How do you cover a patch of protein that is oily and polar at once? This site, on an Immunity protein 35 domain-containing protein from Actinophytocola, mixes tyrosine rings and aliphatic side chains with arginines and aspartates. A partner, here a 94-residue minibinder, has to bury that surface while making up for the water it strips from polar groups. Every structure and binding verdict below comes from computation, not experiment.

Target sequence: MNYRDPRYADLEQLVRRLRPRLFAMYGLDACTEREIFGWGMEFTHDADALLYLPSDSLTYYTESAETAVERYGRIGDFEIAWL

Starting binder: MPIKRLYVTLDVDERNELVFVDLEDEKGNKAAMIVDITKNKVIGPSAFKKLGINDPDQEVEIILKHNGKTYTFTVTAKDAVETLKEKVLEIVRQ

Each design makes replacements in the running best, which at first is the starting binder.

## Design 1: position 49

The replacement is lysine 49 to asparagine, in a binder loop where the lysine only grazes the target's Cys31. The asparagine form is predicted to grip the target about as tightly, and is not kept. Asn49 has no lasting contact, while binder Pro45 meets target Asp29. The lysine probably contributes little.

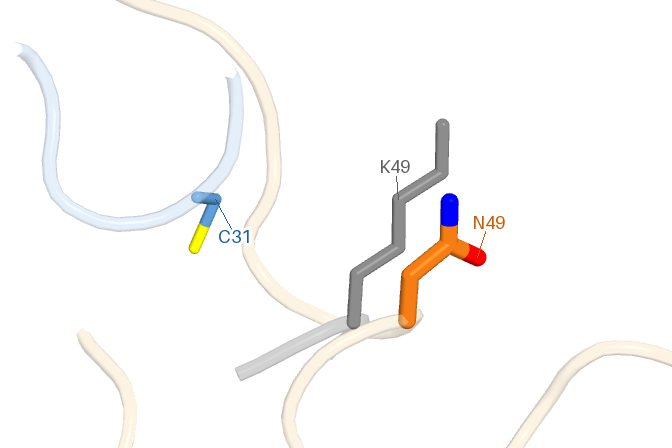
Lysine 49 to asparagine near Cys31, with the old side chain gray, the new one orange and target residues blue. The close-ups each come from a single predicted structure, whose polar contacts are dashed; only those that persist from model to model count as bonds in the text.

## Design 2: positions 20 and 22

On the binder's second strand, phenylalanine 20 to isoleucine comes with aspartate 22 to tryptophan. The phenylalanine rests against target Tyr60, Arg71 and Arg74, and the aspartate forms a salt bridge with Arg74. Predicted binding suffers badly. No reliable pose emerges; trading a charge partner for a bulky ring could be costly, but the replacements cannot be separated.

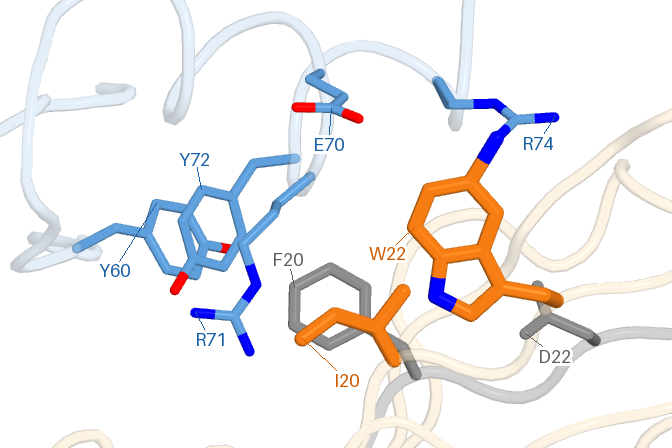
Phenylalanine 20 to isoleucine and aspartate 22 to tryptophan, with target Tyr60, Arg71 and Arg74.

## Design 3: position 20

Phenylalanine 20 to glutamine, alone, changes the ring lying against target Tyr60, Arg71 and Arg74. Modelled binding trails that of the running best. The complex cannot be placed with confidence, but an amide plausibly covers the tyrosine and the arginines' carbon stems less well.

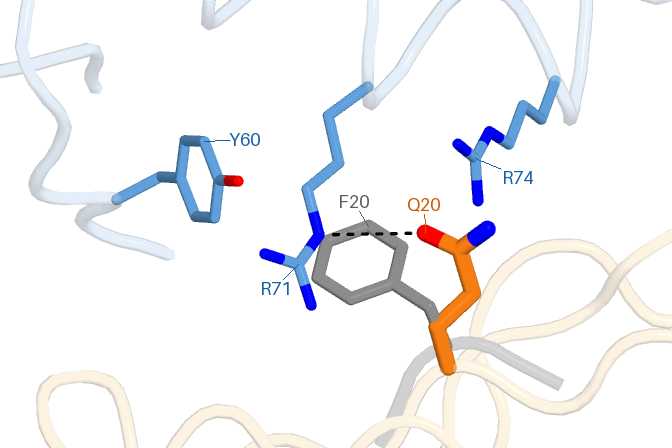
Phenylalanine 20 to glutamine, with target Tyr60, Arg71 and Arg74.

## Design 4: positions 16 and 43

Asparagine 16 to phenylalanine is paired with isoleucine 43 to arginine. The loop asparagine sits against target Tyr60 and Tyr61 and hydrogen-bonds to Tyr61's backbone. The isoleucine, on the fourth strand, brushes target Asp56, Leu58, Tyr72 and Ile75. This form is expected to grip far less tightly. With no trustworthy pose, both a lost hydrogen bond and a charge near oily residues are suspects.

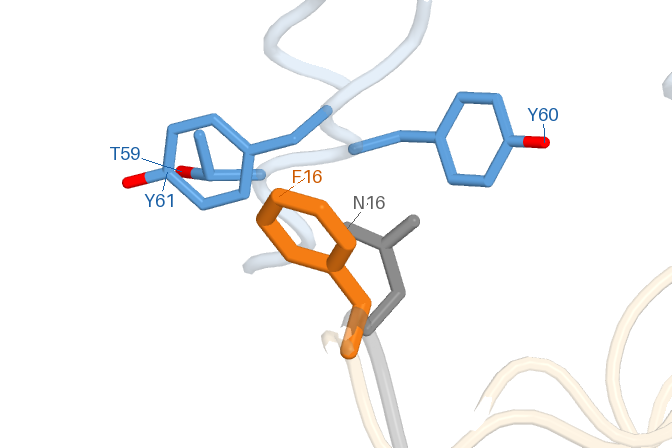
Asparagine 16 to phenylalanine, laid onto the earlier design's pose, with target Thr59, Tyr60 and Tyr61.

## Design 5: position 32

Alanine 32 to serine alters a third-strand residue that leans on target Arg74. Predicted binding is essentially unaffected, so alanine stays. Serine makes the same contact, suggesting room for a hydroxyl but no reward for it.

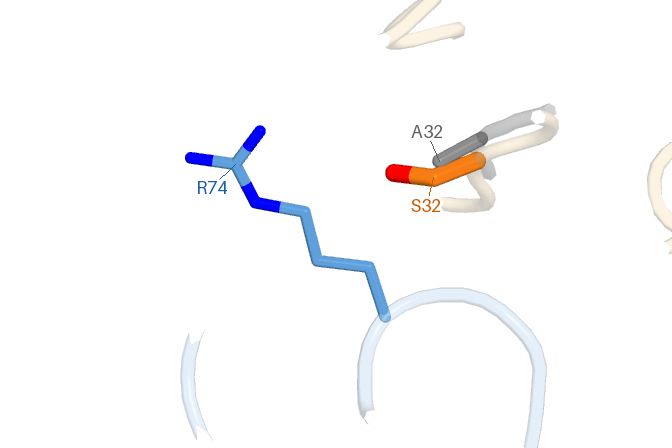
Alanine 32 to serine beside target Arg74.

## Design 6: positions 20 and 39

Phenylalanine 20 to asparagine accompanies lysine 39 to glutamate. The ring contacts target Tyr60, Arg71 and Arg74, while the loop lysine hydrogen-bonds to the backbone of target Asp56 and Ser57. Computed binding falls short of the running best, and the pose is uncertain. Glutamate cannot donate hydrogen bonds as lysine does, though the lost ring could also explain the result.

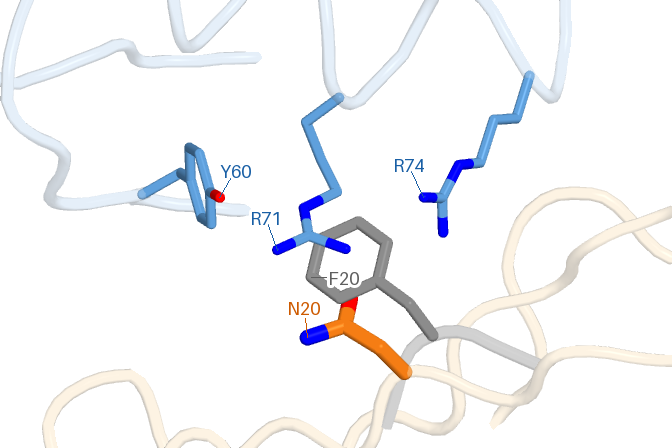
Phenylalanine 20 to asparagine, with target Tyr60, Arg71 and Arg74.

## Design 7: position 18

Leucine 18 to glutamine changes a second-strand residue resting on target Tyr60. The glutamine form is predicted to grip far more tightly and becomes the running best.

Gln18 keeps the Tyr60 contact and adds a hydrogen bond to target Tyr72. The pose shifts: binder Phe20 moves from Tyr60 to Tyr72, and binder Asp36 meets target Leu58 and hydrogen-bonds to Tyr60. Binder Asp11 loses its salt bridge to target Arg71, and Lys39 its bond to target Ser57. Glutamine likely suits this spot because it can both cover one tyrosine and bond to another.

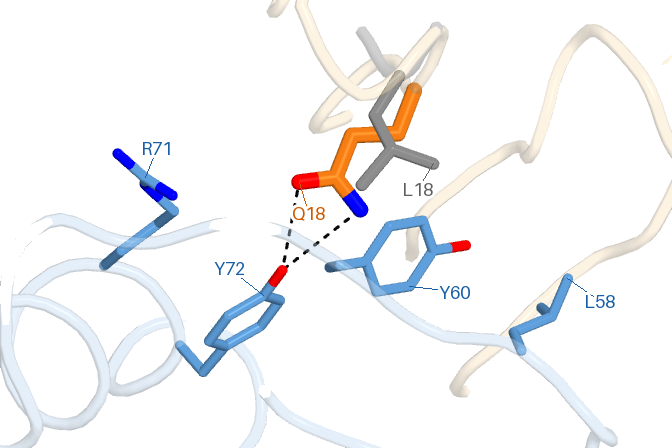
Leucine 18 to glutamine, with target Leu58, Tyr60, Arg71 and Tyr72.

## Design 8: positions 18 and 36

Glutamine 18 to valine joins aspartate 36 to asparagine, on the third strand. The old residues hydrogen-bond to target Tyr72 and Tyr60 respectively. Modelled binding suffers heavily. The pose moves, Val18 settles on target Leu58, and Asn36 only skims it. Losing both hydrogen bonds probably matters, in unknown shares.

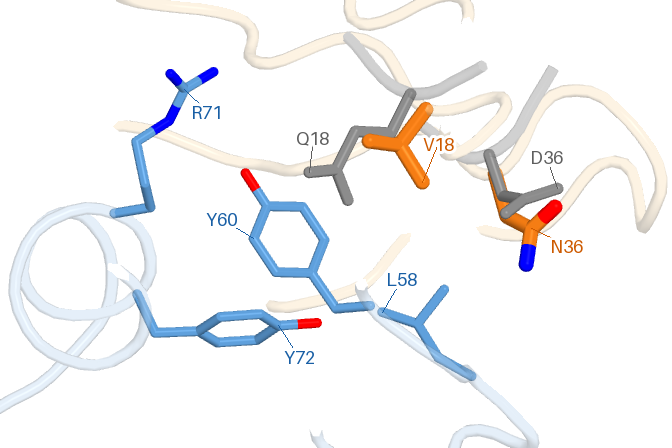
Glutamine 18 to valine and aspartate 36 to asparagine, with target Leu58, Tyr60 and Tyr72.

## Design 9: positions 41 and 47

Lysine 41 to asparagine comes with alanine 47 to tryptophan. The fourth-strand lysine hydrogen-bonds to the backbone of target Asp56, and the loop alanine grazes target Cys31. Predicted binding lags far behind the running best. Neither new residue holds a contact, and binder Asp36 leaves target Leu58 and Tyr60 as the pose shifts. That shift may be the cost, but either replacement could cause it.

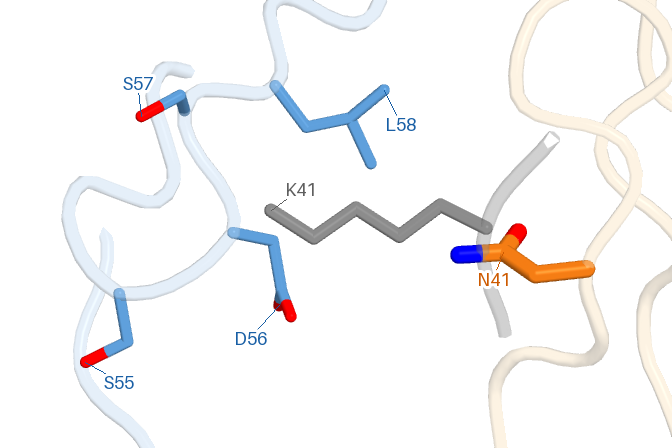
Lysine 41 to asparagine, with target Ser55, Asp56, Ser57 and Leu58.

## Design 10: positions 38 and 46

Threonine 38 to serine and serine 46 to aspartate both fall in loops. The threonine has no regular target contact, whereas Ser46 hydrogen-bonds to target Cys31 and Glu33. This form is expected to grip about as tightly and is not kept. Neither new residue engages the target, while binder Lys41 gains a salt bridge to target Asp56. The Ser46 contacts seem dispensable, or else compensated.

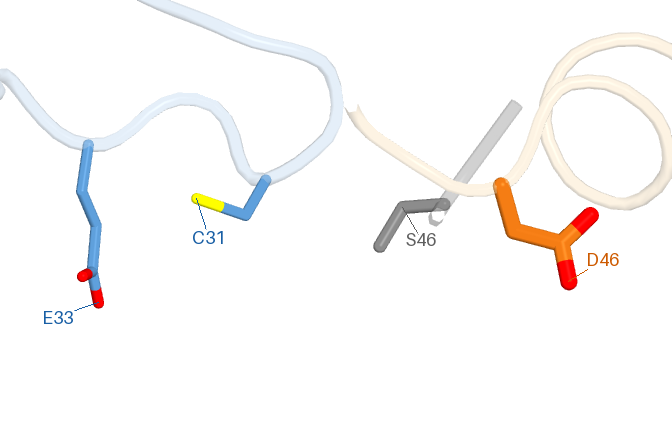
Serine 46 to aspartate, with target Cys31 and Glu33.

## Design 11: position 16

Asparagine 16 to methionine replaces the residue that lies against target Tyr60 and Tyr61 and bonds to the latter's backbone. Computed binding suffers severely. Met16 turns to target Arg71, and binder Arg15 loses its contact with Tyr61. Like the phenylalanine tried earlier, methionine lacks the amide, which suggests that a compact hydrogen-bonding group anchors this loop.

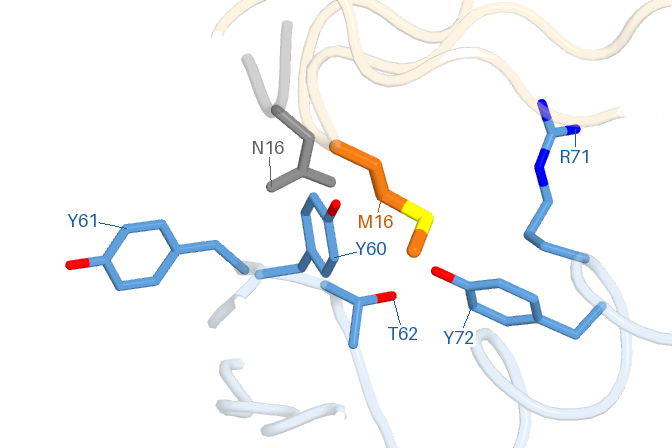
Asparagine 16 to methionine, with target Tyr60, Tyr61, Arg71 and Tyr72.

## Design 12: positions 13 and 20

Aspartate 13 to serine accompanies phenylalanine 20 to methionine. The first-strand aspartate pairs with target Arg71, and the ring now contacts target Arg71, Tyr72 and Arg74. Predicted binding resembles that of the running best, which stands. Met20 still covers Arg71 and Tyr72. Ser13 hardly reaches Arg71, but binder Asp11 and Gln18 bond to it, perhaps compensating.

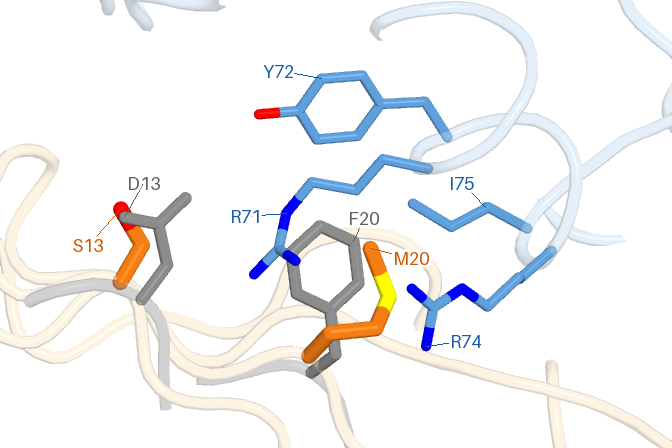
Phenylalanine 20 to methionine and aspartate 13 to serine, with target Arg71, Tyr72 and Arg74.

## Design 13: position 18

Glutamine 18 to tyrosine changes the residue spanning target Tyr60 and Tyr72. The tyrosine form is predicted to grip much less tightly. No dependable pose is found; a rigid ring may be too bulky to bond where glutamine does.

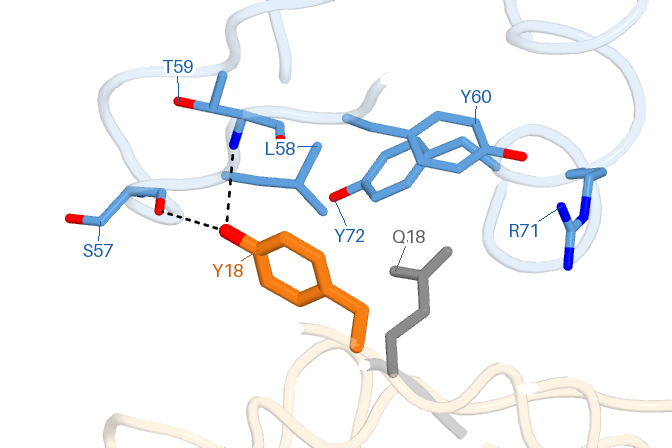
Glutamine 18 to tyrosine, with target Leu58, Tyr60, Arg71 and Tyr72.

## Design 14: position 20

Phenylalanine 20 to aspartate replaces the ring against target Arg71, Tyr72 and Arg74. Modelled binding suffers greatly. Asp20 forms salt bridges with both arginines, yet no longer covers Tyr72, and binder Gln18 slips off target Tyr60. Charge pairing apparently cannot repay the lost nonpolar contact and the cost of taking a carboxylate out of water.

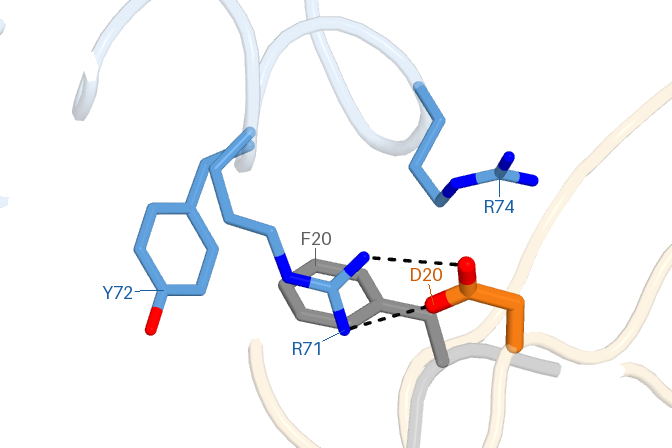
Phenylalanine 20 to aspartate, with target Arg71, Tyr72 and Arg74.

## Design 15: positions 33 and 41

Methionine 33 to phenylalanine is combined with lysine 41 to threonine. The third-strand methionine brushes target Ile75, and the lysine bonds to target Asp56's backbone. Expected binding resembles that of the running best, and neither is kept. Phe33 remains marginal, Thr41 makes no regular contact, and binder Ile43 meets Asp56. The lysine therefore looks nonessential, so its loss alone may not explain design 9.

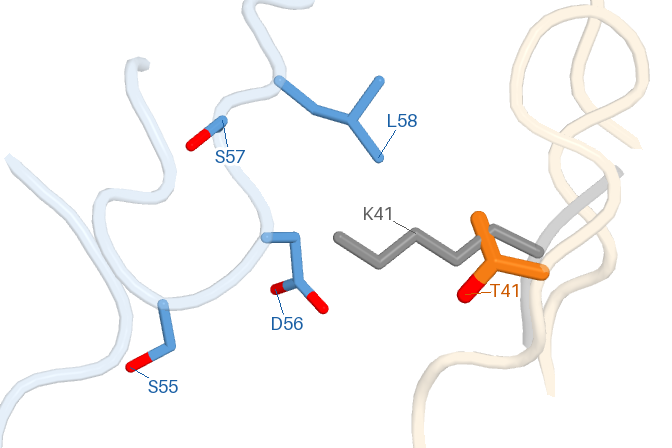
Lysine 41 to threonine, with target Ser55, Asp56, Ser57 and Leu58.

## Design 16: positions 20 and 45

Phenylalanine 20 to leucine comes with proline 45 to serine. The ring contacts target Arg71, Tyr72 and Arg74, and the fourth-strand proline grazes target Cys31. This form is predicted to grip more tightly and becomes the running best.

Leu20 only skims the arginines, and Ser45 only skims target Ile75. However, binder Gln18 now lies against Tyr72 and hydrogen-bonds to Arg71, and binder Asp11 takes over the Arg71 salt bridge from Asp13. Leucine may give Gln18 room, or serine may relax the backbone. Similar contacts arose in other designs without a gain, so the cause remains open.

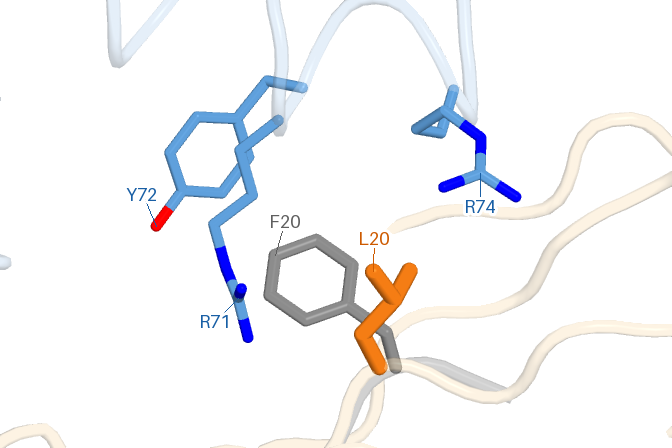
Phenylalanine 20 to leucine, with target Arg71, Tyr72 and Arg74.

## Design 17: positions 20 and 43

Leucine 20 to alanine is paired with isoleucine 43 to threonine. The leucine lightly touches target Arg71 and Arg74. The isoleucine rests on target Asp56 and Tyr60, with a backbone hydrogen bond to target Arg34. Predicted binding suffers sharply, and no credible pose results. Both replacements remove nonpolar bulk, and either could be responsible.

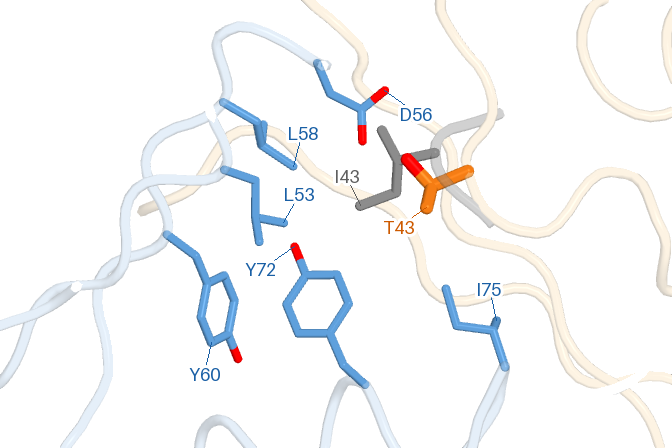
Isoleucine 43 to threonine, with target Asp56, Leu58, Tyr60 and Tyr72.

## What the target wants

The best overall is design 16, carrying leucine 18 to glutamine, phenylalanine 20 to leucine and proline 45 to serine. Its modelled interface is confident, and its predicted binding far surpasses that of the starting binder.

Final binder: MPIKRLYVTLDVDERNEQVLVDLEDEKGNKAAMIVDITKNKVIGSSAFKKLGINDPDQEVEIILKHNGKTYTFTVTAKDAVETLKEKVLEIVRQ

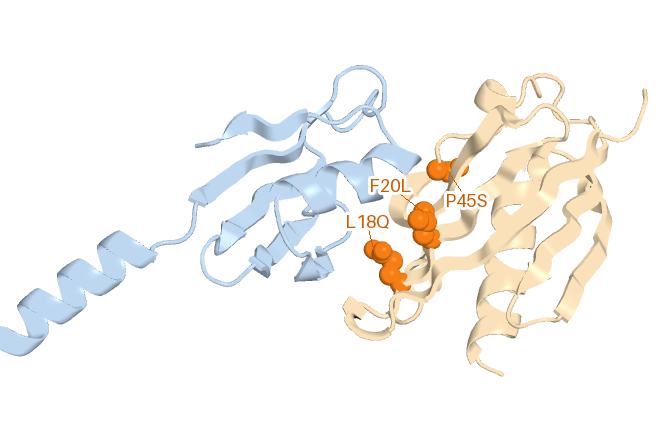
The final complex, with the target pale blue, the binder pale orange and side chains that differ from the start as orange spheres.

The predictions favor amides facing the target's tyrosines: Asn16 at Tyr60 and Tyr61, and Gln18 reaching Tyr60, Arg71 and Tyr72. Position 20 does best with a sizeable nonpolar side chain, namely leucine, phenylalanine or methionine.

Around these, the model places binder Asp11 and Asp22 against target Arg71 and Arg74, binder Arg15 against target Asp48, and binder Lys39 and Lys41 at target Asp56. Binder Asp36 bonds to target Tyr60, Ile43 rests on that ring, and Ile34 covers target Tyr72 and Ile75. None of these was tested alone, so the case for keeping them is weaker.

The predictions argue against large hydrophobic residues at 16, leucine or tyrosine at 18, and polar or acidic residues at 20, even when they form salt bridges. Binder positions 32, 33, 38, 41, 46 and 49 each tolerate at least one replacement, with no clear predicted gain.